Substitutions in a nanobody against alpha-ribazole phosphatase

The target is alpha-ribazole phosphatase from Myroides: MRHTAVDVPTGVCYGQTDVPLLNGYTDEIKITKQRIPNDIDAIFSSPLRRCTFIAEEFNQFYSTDDRLLEMDFGAWEMQPWDEISKQSFDNWMSDIVNTSPPYGENLMTVQQRVTSFLDELRQQKYNKVLLITHGGPMRCMWNYLLNTPLENTFKIPVGYGEVLHFNLGETKKDDYIVEKM

The starting nanobody, numbered sequentially along its chain: DVQLVESGGGLVQPGGSLRLSCAASGRTSSILVMGWFRQAPGKEREFVVAINRGGYTKDAVSLEGRFTISRDNAKNTVYLQINSLRPEDTAVYYCASAELDFGFLYSSRRLYDYWGQGTLVTVSS

A model of the two together, with the target as the first chain:
Amino acid sequence: MRHTAVDVPTGVCYGQTDVPLLNGYTDEIKITKQRIPNDIDAIFSSPLRRCTFIAEEFNQFYSTDDRLLEMDFGAWEMQPWDEISKQSFDNWMSDIVNTSPPYGENLMTVQQRVTSFLDELRQQKYNKVLLITHGGPMRCMWNYLLNTPLENTFKIPVGYGEVLHFNLGETKKDDYIVEKM
Amino acid sequence: DVQLVESGGGLVQPGGSLRLSCAASGRTSSILVMGWFRQAPGKEREFVVAINRGGYTKDAVSLEGRFTISRDNAKNTVYLQINSLRPEDTAVYYCASAELDFGFLYSSRRLYDYWGQGTLVTVSS
Repeated sequence: MRHTAVDVPTGVCYGQTDVPLLNGYTDEIKITKQRIPNDIDAIFSSPLRRCTFIAEEFNQFYSTDDRLLEMDFGAWEMQPWDEISKQSFDNWMSDIVNTSPPYGENLMTVQQRVTSFLDELRQQKYNKVLLITHGGPMRCMWNYLLNTPLENTFKIPVGYGEVLHFNLGETKKDDYIVEKM
Repeated sequence: DVQLVESGGGLVQPGGSLRLSCAASGRTSSILVMGWFRQAPGKEREFVVAINRGGYTKDAVSLEGRFTISRDNAKNTVYLQINSLRPEDTAVYYCASAELDFGFLYSSRRLYDYWGQGTLVTVSS
């Protein structure tokens, strides 16, 4: 599940900066909770407050995991995208998989930490797990499940409050997507 | 490689509606995203709305849903429907196209590779 909308101006990069949720997020969560089973065995959340505040609305124990953090945009965080150096931006866009923002992480690193989390989760004996995270990690989960090329990651739409329902089988061959909500 | 031509601008009264068109030509098969921006006198060019090849749309929250984008892929044309026009909507409206589909960047001018010359919309009180 991706967190609900944030209180940041349109066109500002925020990444791992701990930005607040928009007022009224509890009302948006009521709608999303109707799509989530009541019998969740474990909840894992990004440690950022826009995710942990949503985890708290489920009134059960949850754990945080740094592998569920949004992409670190480093020095670009809290700047308008249009005010970032054109040269740095164009260099990053030319190889988004292997190039990072200054002091940030590249897409390959985000994919690797999400893959590590899901590989570990597969070994657990949970029946139903809720993951509360961000748009970047959810796109990497699509890549994990379908073996899509990383170059195509940002073609995958992920909305605020979106729920991706999927099954982790015994091996990756047994994985399948149930529904994108 | 891509040319964009806006049309449909003009003078309208407050509360009116207007439909802008943007026709793309040249290497149109490379276009993955098309968007509308506007520039009021003395202000920066600002994002209005965008649509990808699959029909996913994103609009500026501050515009309160008054601006709707649609597309005709067969004609390589996108449309901007502007409803409930206000004097503050007076601006030059620009069409833009992008060869990369990065959904979190639709509101950024830096995503867009090609720009039209603009069409003027004037809302007089």

All structures and binding outcomes here are computed predictions, not measurements.

Under L105P, the binder's predicted affinity moves sharply downward. In CDR3, L105 packs against the target's W81, F89 and M93, whereas the proline candidate has no reliable pose. Proline probably offers this hydrophobic patch too little side chain and may distort the loop.

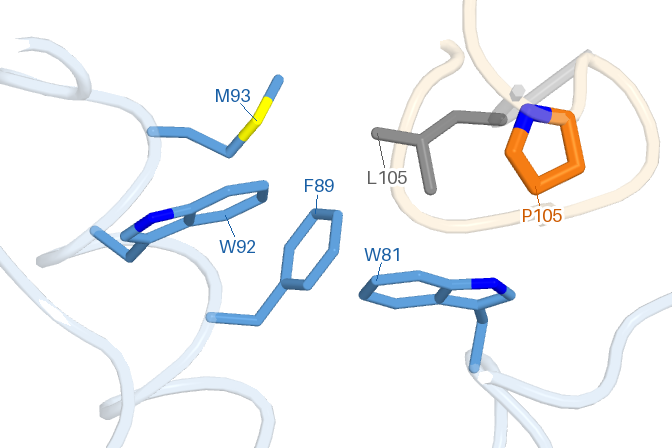
L105P laid onto the earlier pose near target W81, F89, W92 and M93, with the old side chain gray, the new one orange and target residues blue. Only one of the repeated predictions is pictured each time, with dashes for its possible hydrogen bonds; the description keeps to bonds found in a majority of the models.

With L100N in CDR3, the nanobody is predicted to bind about as tightly as the running best. L100 only grazes the target's M93, and asparagine makes no lasting contact, so there seems little to lose. The starting design stays.

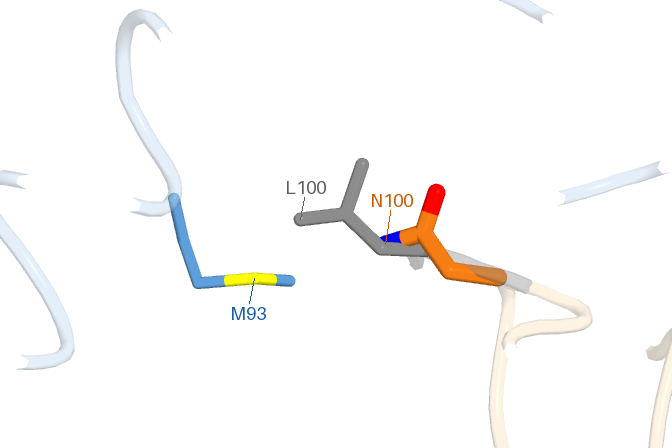
L100N beside target M93.

Modelled affinity following L32F in CDR1 is roughly maintained. Leucine brushes the target's K155, and the larger phenylalanine finds no stable partner. L32 is retained.

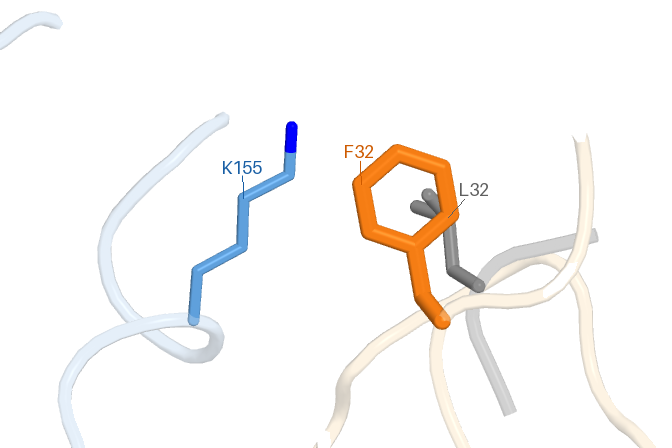
L32F beside target K155.

F102Y in CDR3 leaves the predicted hold on the target much as it was. Tyrosine preserves phenylalanine's packing against the target's M93, I96 and F154 and adds K155. The extra contact brings no evident benefit, and the substitution is set aside.

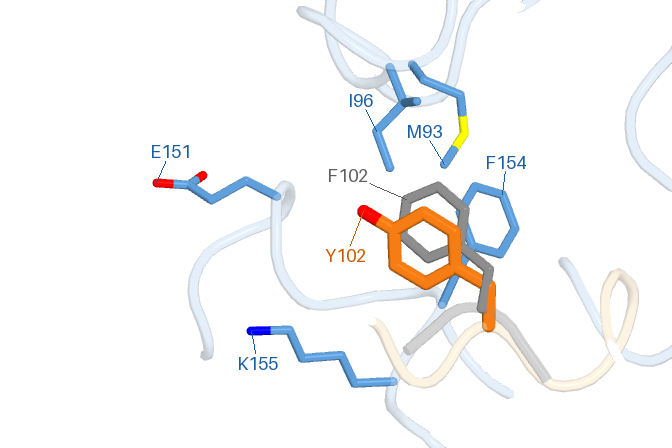
F102Y among target M93, I96, E151, F154 and K155.

Computed affinity following R110D turns out lower. This CDR3 arginine donates hydrogen bonds to the backbone of the target's W81, D82 and I84, and lies against D82, K86 and F89. The aspartate candidate cannot be placed with confidence. Short and negatively charged, aspartate presumably cannot replace those bonds.

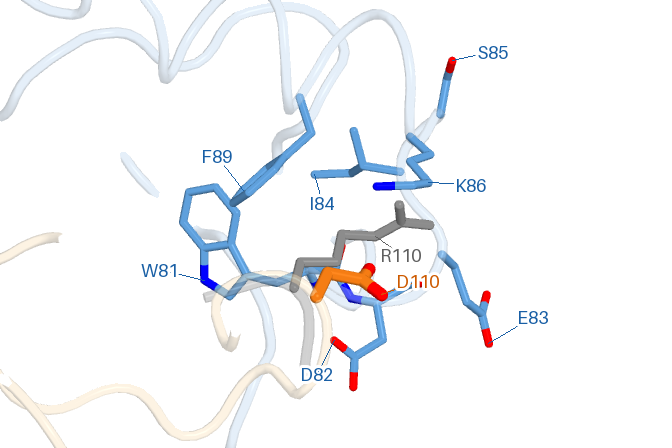
R110D laid onto the earlier pose, near target W81 through K86 and F89.

Under G103D in CDR3, predicted affinity moves strongly upward. Glycine hardly touches the target's F154, while aspartate forms salt bridges with its R2 and R139. Supplying a negative partner for these arginines probably explains much of the gain.

The surrounding interface shifts too. The binder's L32, F47 and Y56 now pack against the target's K155, T10 and G159, respectively, while binder F102 leaves M93 and I96, and binder F104 leaves W81. This candidate becomes the running best.

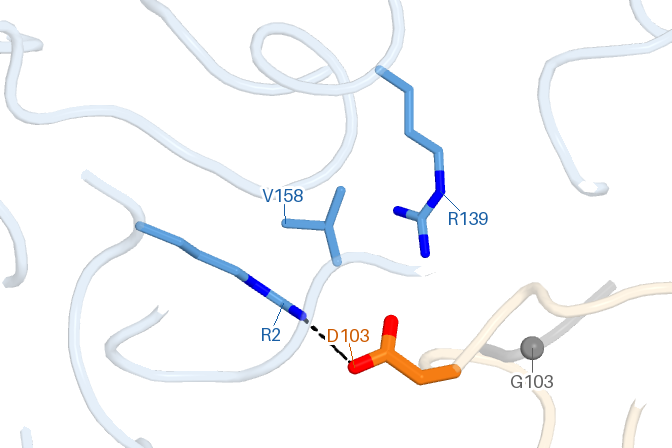
G103D with target R2, R139 and V158.

With L105Y, the binder is predicted to bind far more loosely than the running best. Tyrosine still meets the target's W81 and F89 but misses M93, and binder R109 loses its backbone hydrogen bond to target D82. The bulky, polar-tipped ring may fit poorly where leucine sits.

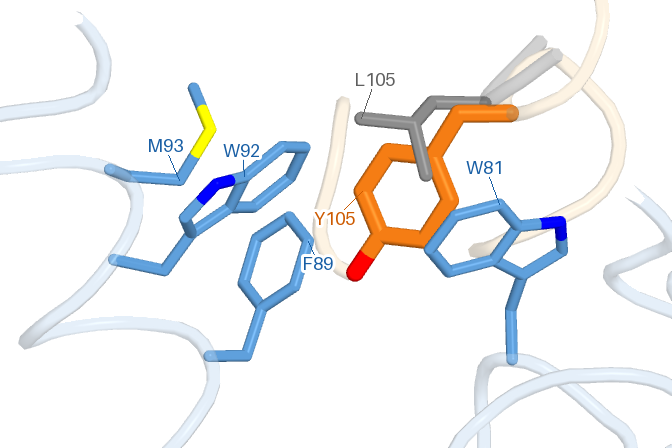
L105Y against target W81, F89, W92 and M93.

Modelled affinity following L105V decreases. Valine likewise keeps the target's W81 and F89 without reaching M93, and binder D101 loses a backbone hydrogen bond to target R139 and its packing on P157. With smaller, larger and more rigid replacements all faring worse, leucine's shape appears to matter as well as its hydrophobicity. L105 stays.

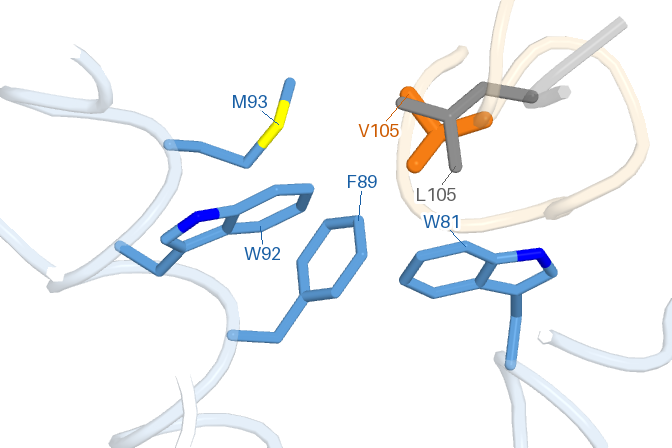
L105V against target W81, F89, W92 and M93.

L100V leaves the predicted hold looser than that of the running best. Leucine now skims the target's M93 and F154, and valine skims only M93. Nearby, binder F102 trades the target's W92 for M93 and I96, and binder F104 trades E70 for W81. The substitution is dropped.

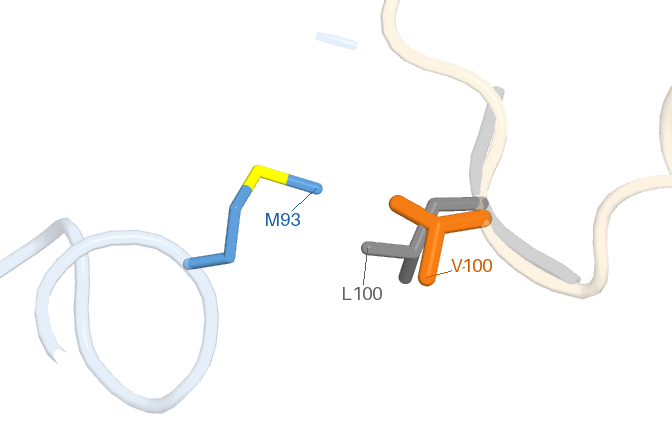
L100V beside target M93, with the old binder laid onto the new pose.

Computed affinity following L100G turns out essentially unchanged. Glycine keeps only a faint touch on the target's F154, and binder F102 and F104 change partners just as they do with valine. These contacts therefore do not explain why valine fares worse. A large side chain seems dispensable here, though L100 remains.

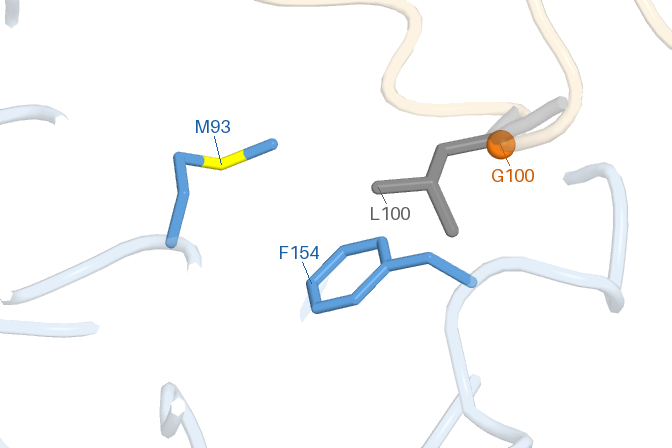
L100G near target M93 and F154.

Under S108M in CDR3, predicted affinity hardly moves. Serine packs on the target's W81 and hydrogen-bonds to D82, while methionine keeps W81 and exchanges that bond for packing on F89. Elsewhere, the binder gains packing on the target's P157, L22 and M93, but loses it on K155, along with hydrogen bonds to T10 and R139. Gains and losses may cancel, and serine stays.

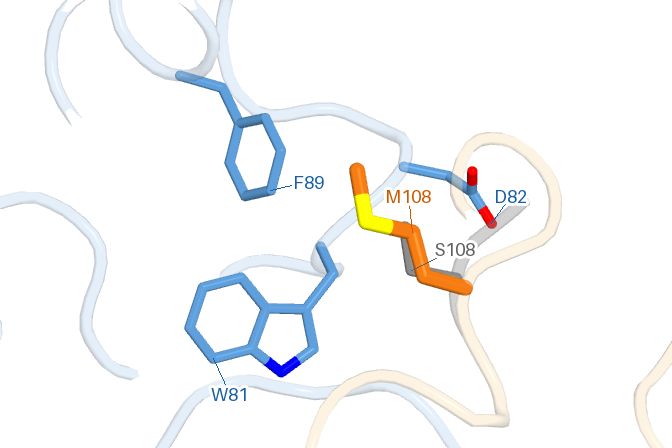
S108M with target W81, D82 and F89.

With S107D in CDR3, the nanobody is expected to bind much like the running best. Aspartate preserves serine's hydrogen bond to the backbone of the target's G11 and adds packing on T10 and G11, while binder V61 loses its backbone hydrogen bond to T10. The substitution is not carried forward.

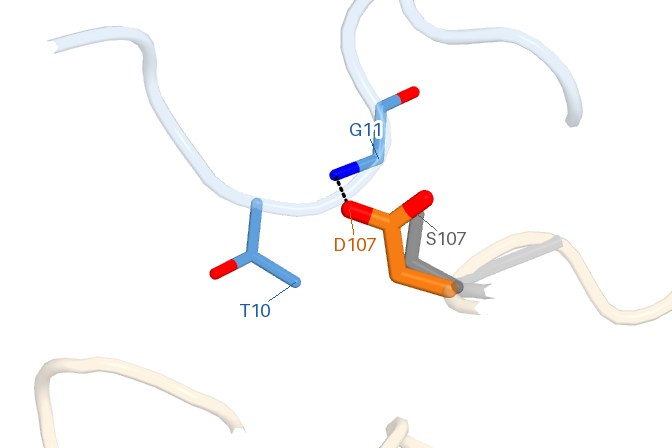
S107D beside target T10 and G11.

Modelled affinity following S107G increases. Glycine gives up the bond to the target's G11 and only lightly touches T10, G11 and D82. The binder's V61 again loses its bond to T10, but its CDR2 gains two hydrogen bonds, from K58 to target Y160 and from the D59 backbone to T10. Removing the side chain may let the nanobody settle better against these target loops. S107G joins G103D in the running best.

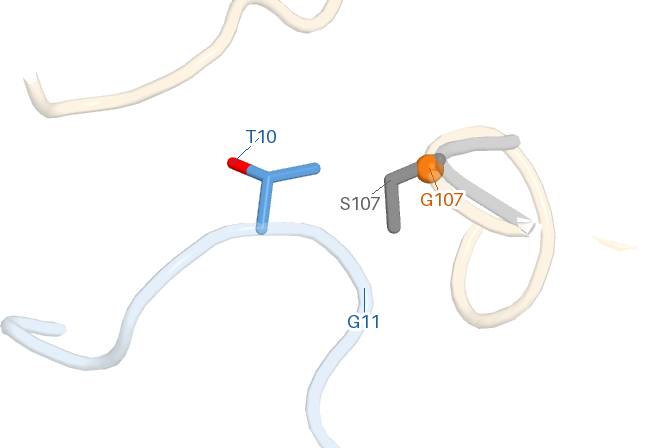
S107G beside target T10 and G11.

R110E leaves the predicted hold looser. Glutamate forms a salt bridge with the target's K86 and still packs on F89, but it forfeits arginine's hydrogen bonds to the backbone of W81, D82 and I84 and brings a negative charge close to the target's D90. As with aspartate, losing the hydrogen-bond donor is a likely cause, and R110 stays.

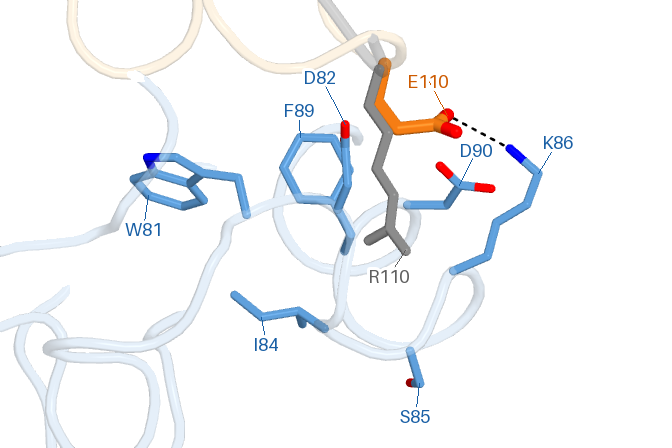
R110E near target W81, D82, I84, S85, K86, F89 and D90.

Computed affinity following F102L turns out higher. Both side chains pack on the target's F154, so the direct contact does not explain the gain. Binder Y56 now packs on target Y160 and hydrogen-bonds to its backbone, and binder V61 recovers its bond to T10, although the binder's L32, D101 and F104 lose contacts with K155, F154 and F73, respectively. The smaller hydrophobic residue may allow better seating overall. F102L enters the running best.

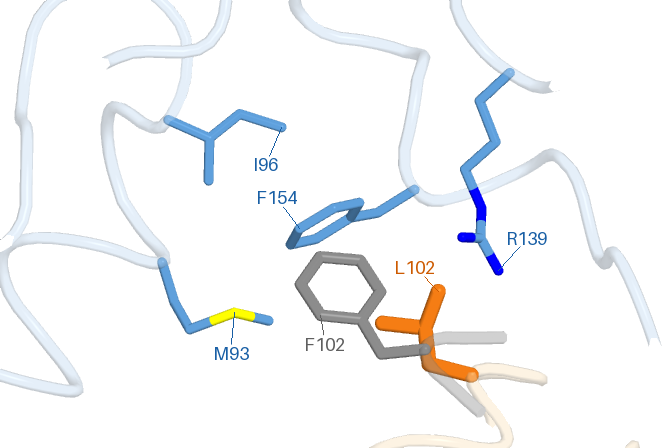
F102L among target M93, I96, R139 and F154.

Under L102K, predicted affinity moves downward. Lysine keeps leucine's contact with the target's F154 and adds M93, but puts a charge in a hydrophobic setting, which is plausibly costly. Binder K58 also comes near the like-charged R2 of the target, and binder V61 loses its bond to T10. Packing of K58 on T10 and a regained salt bridge from binder D103 to R139 apparently do not compensate. L102 stays.

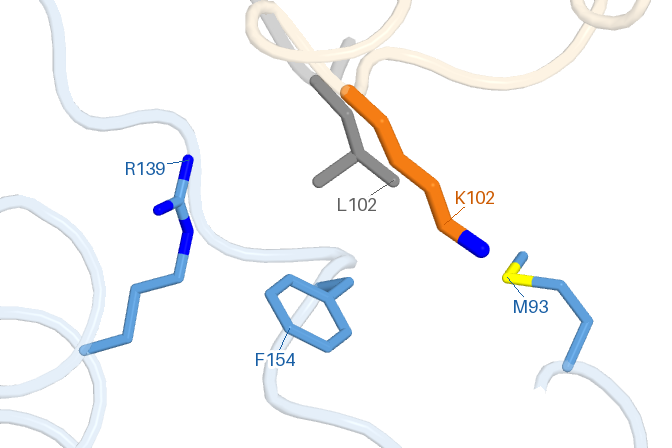
L102K with target M93, R139 and F154.

The best design overall carries F102L+G103D+S107G. It has a confidently modelled interface and is predicted to bind far more tightly than the starting nanobody.

Its sequence: DVQLVESGGGLVQPGGSLRLSCAASGRTSSILVMGWFRQAPGKEREFVVAINRGGYTKDAVSLEGRFTISRDNAKNTVYLQINSLRPEDTAVYYCASAELDLDFLYGSRRLYDYWGQGTLVTVSS

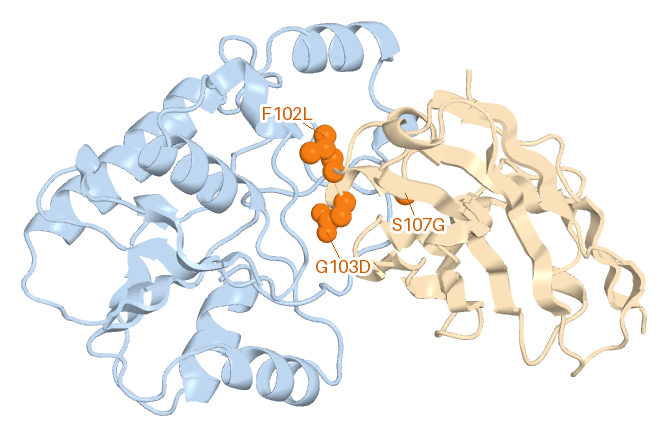
The whole final complex, with the target pale blue, the binder pale orange and side chains that differ from the start as orange spheres.

Against this target, the predictions favor a CDR3 that pairs well-fitted hydrophobic side chains with specific polar contacts. Binder position 105 does best as leucine, against the target's helical W81 and F89. Position 102 favors leucine against F154, with F104 packing on both W81 and F154. Aspartate at 103 gives the largest predicted gain and pairs with the target's R2, reaching R139 in some designs. Arginine at 110 supplies hydrogen bonds to the backbone of W81, D82 and I84, while binder S108 and R109 engage D82. Glycine is preferred at 107.

Outside CDR3, the binder's F47, D59 and V61 meet the target's T10, and its Y56 and K58 meet Y160, though these positions are untested. The predictions argue against proline, tyrosine or valine at 105, acidic residues at 110, lysine at 102 and valine at 100. Larger side chains at 32, 107 and 108 bring no predicted benefit, even where they add contacts.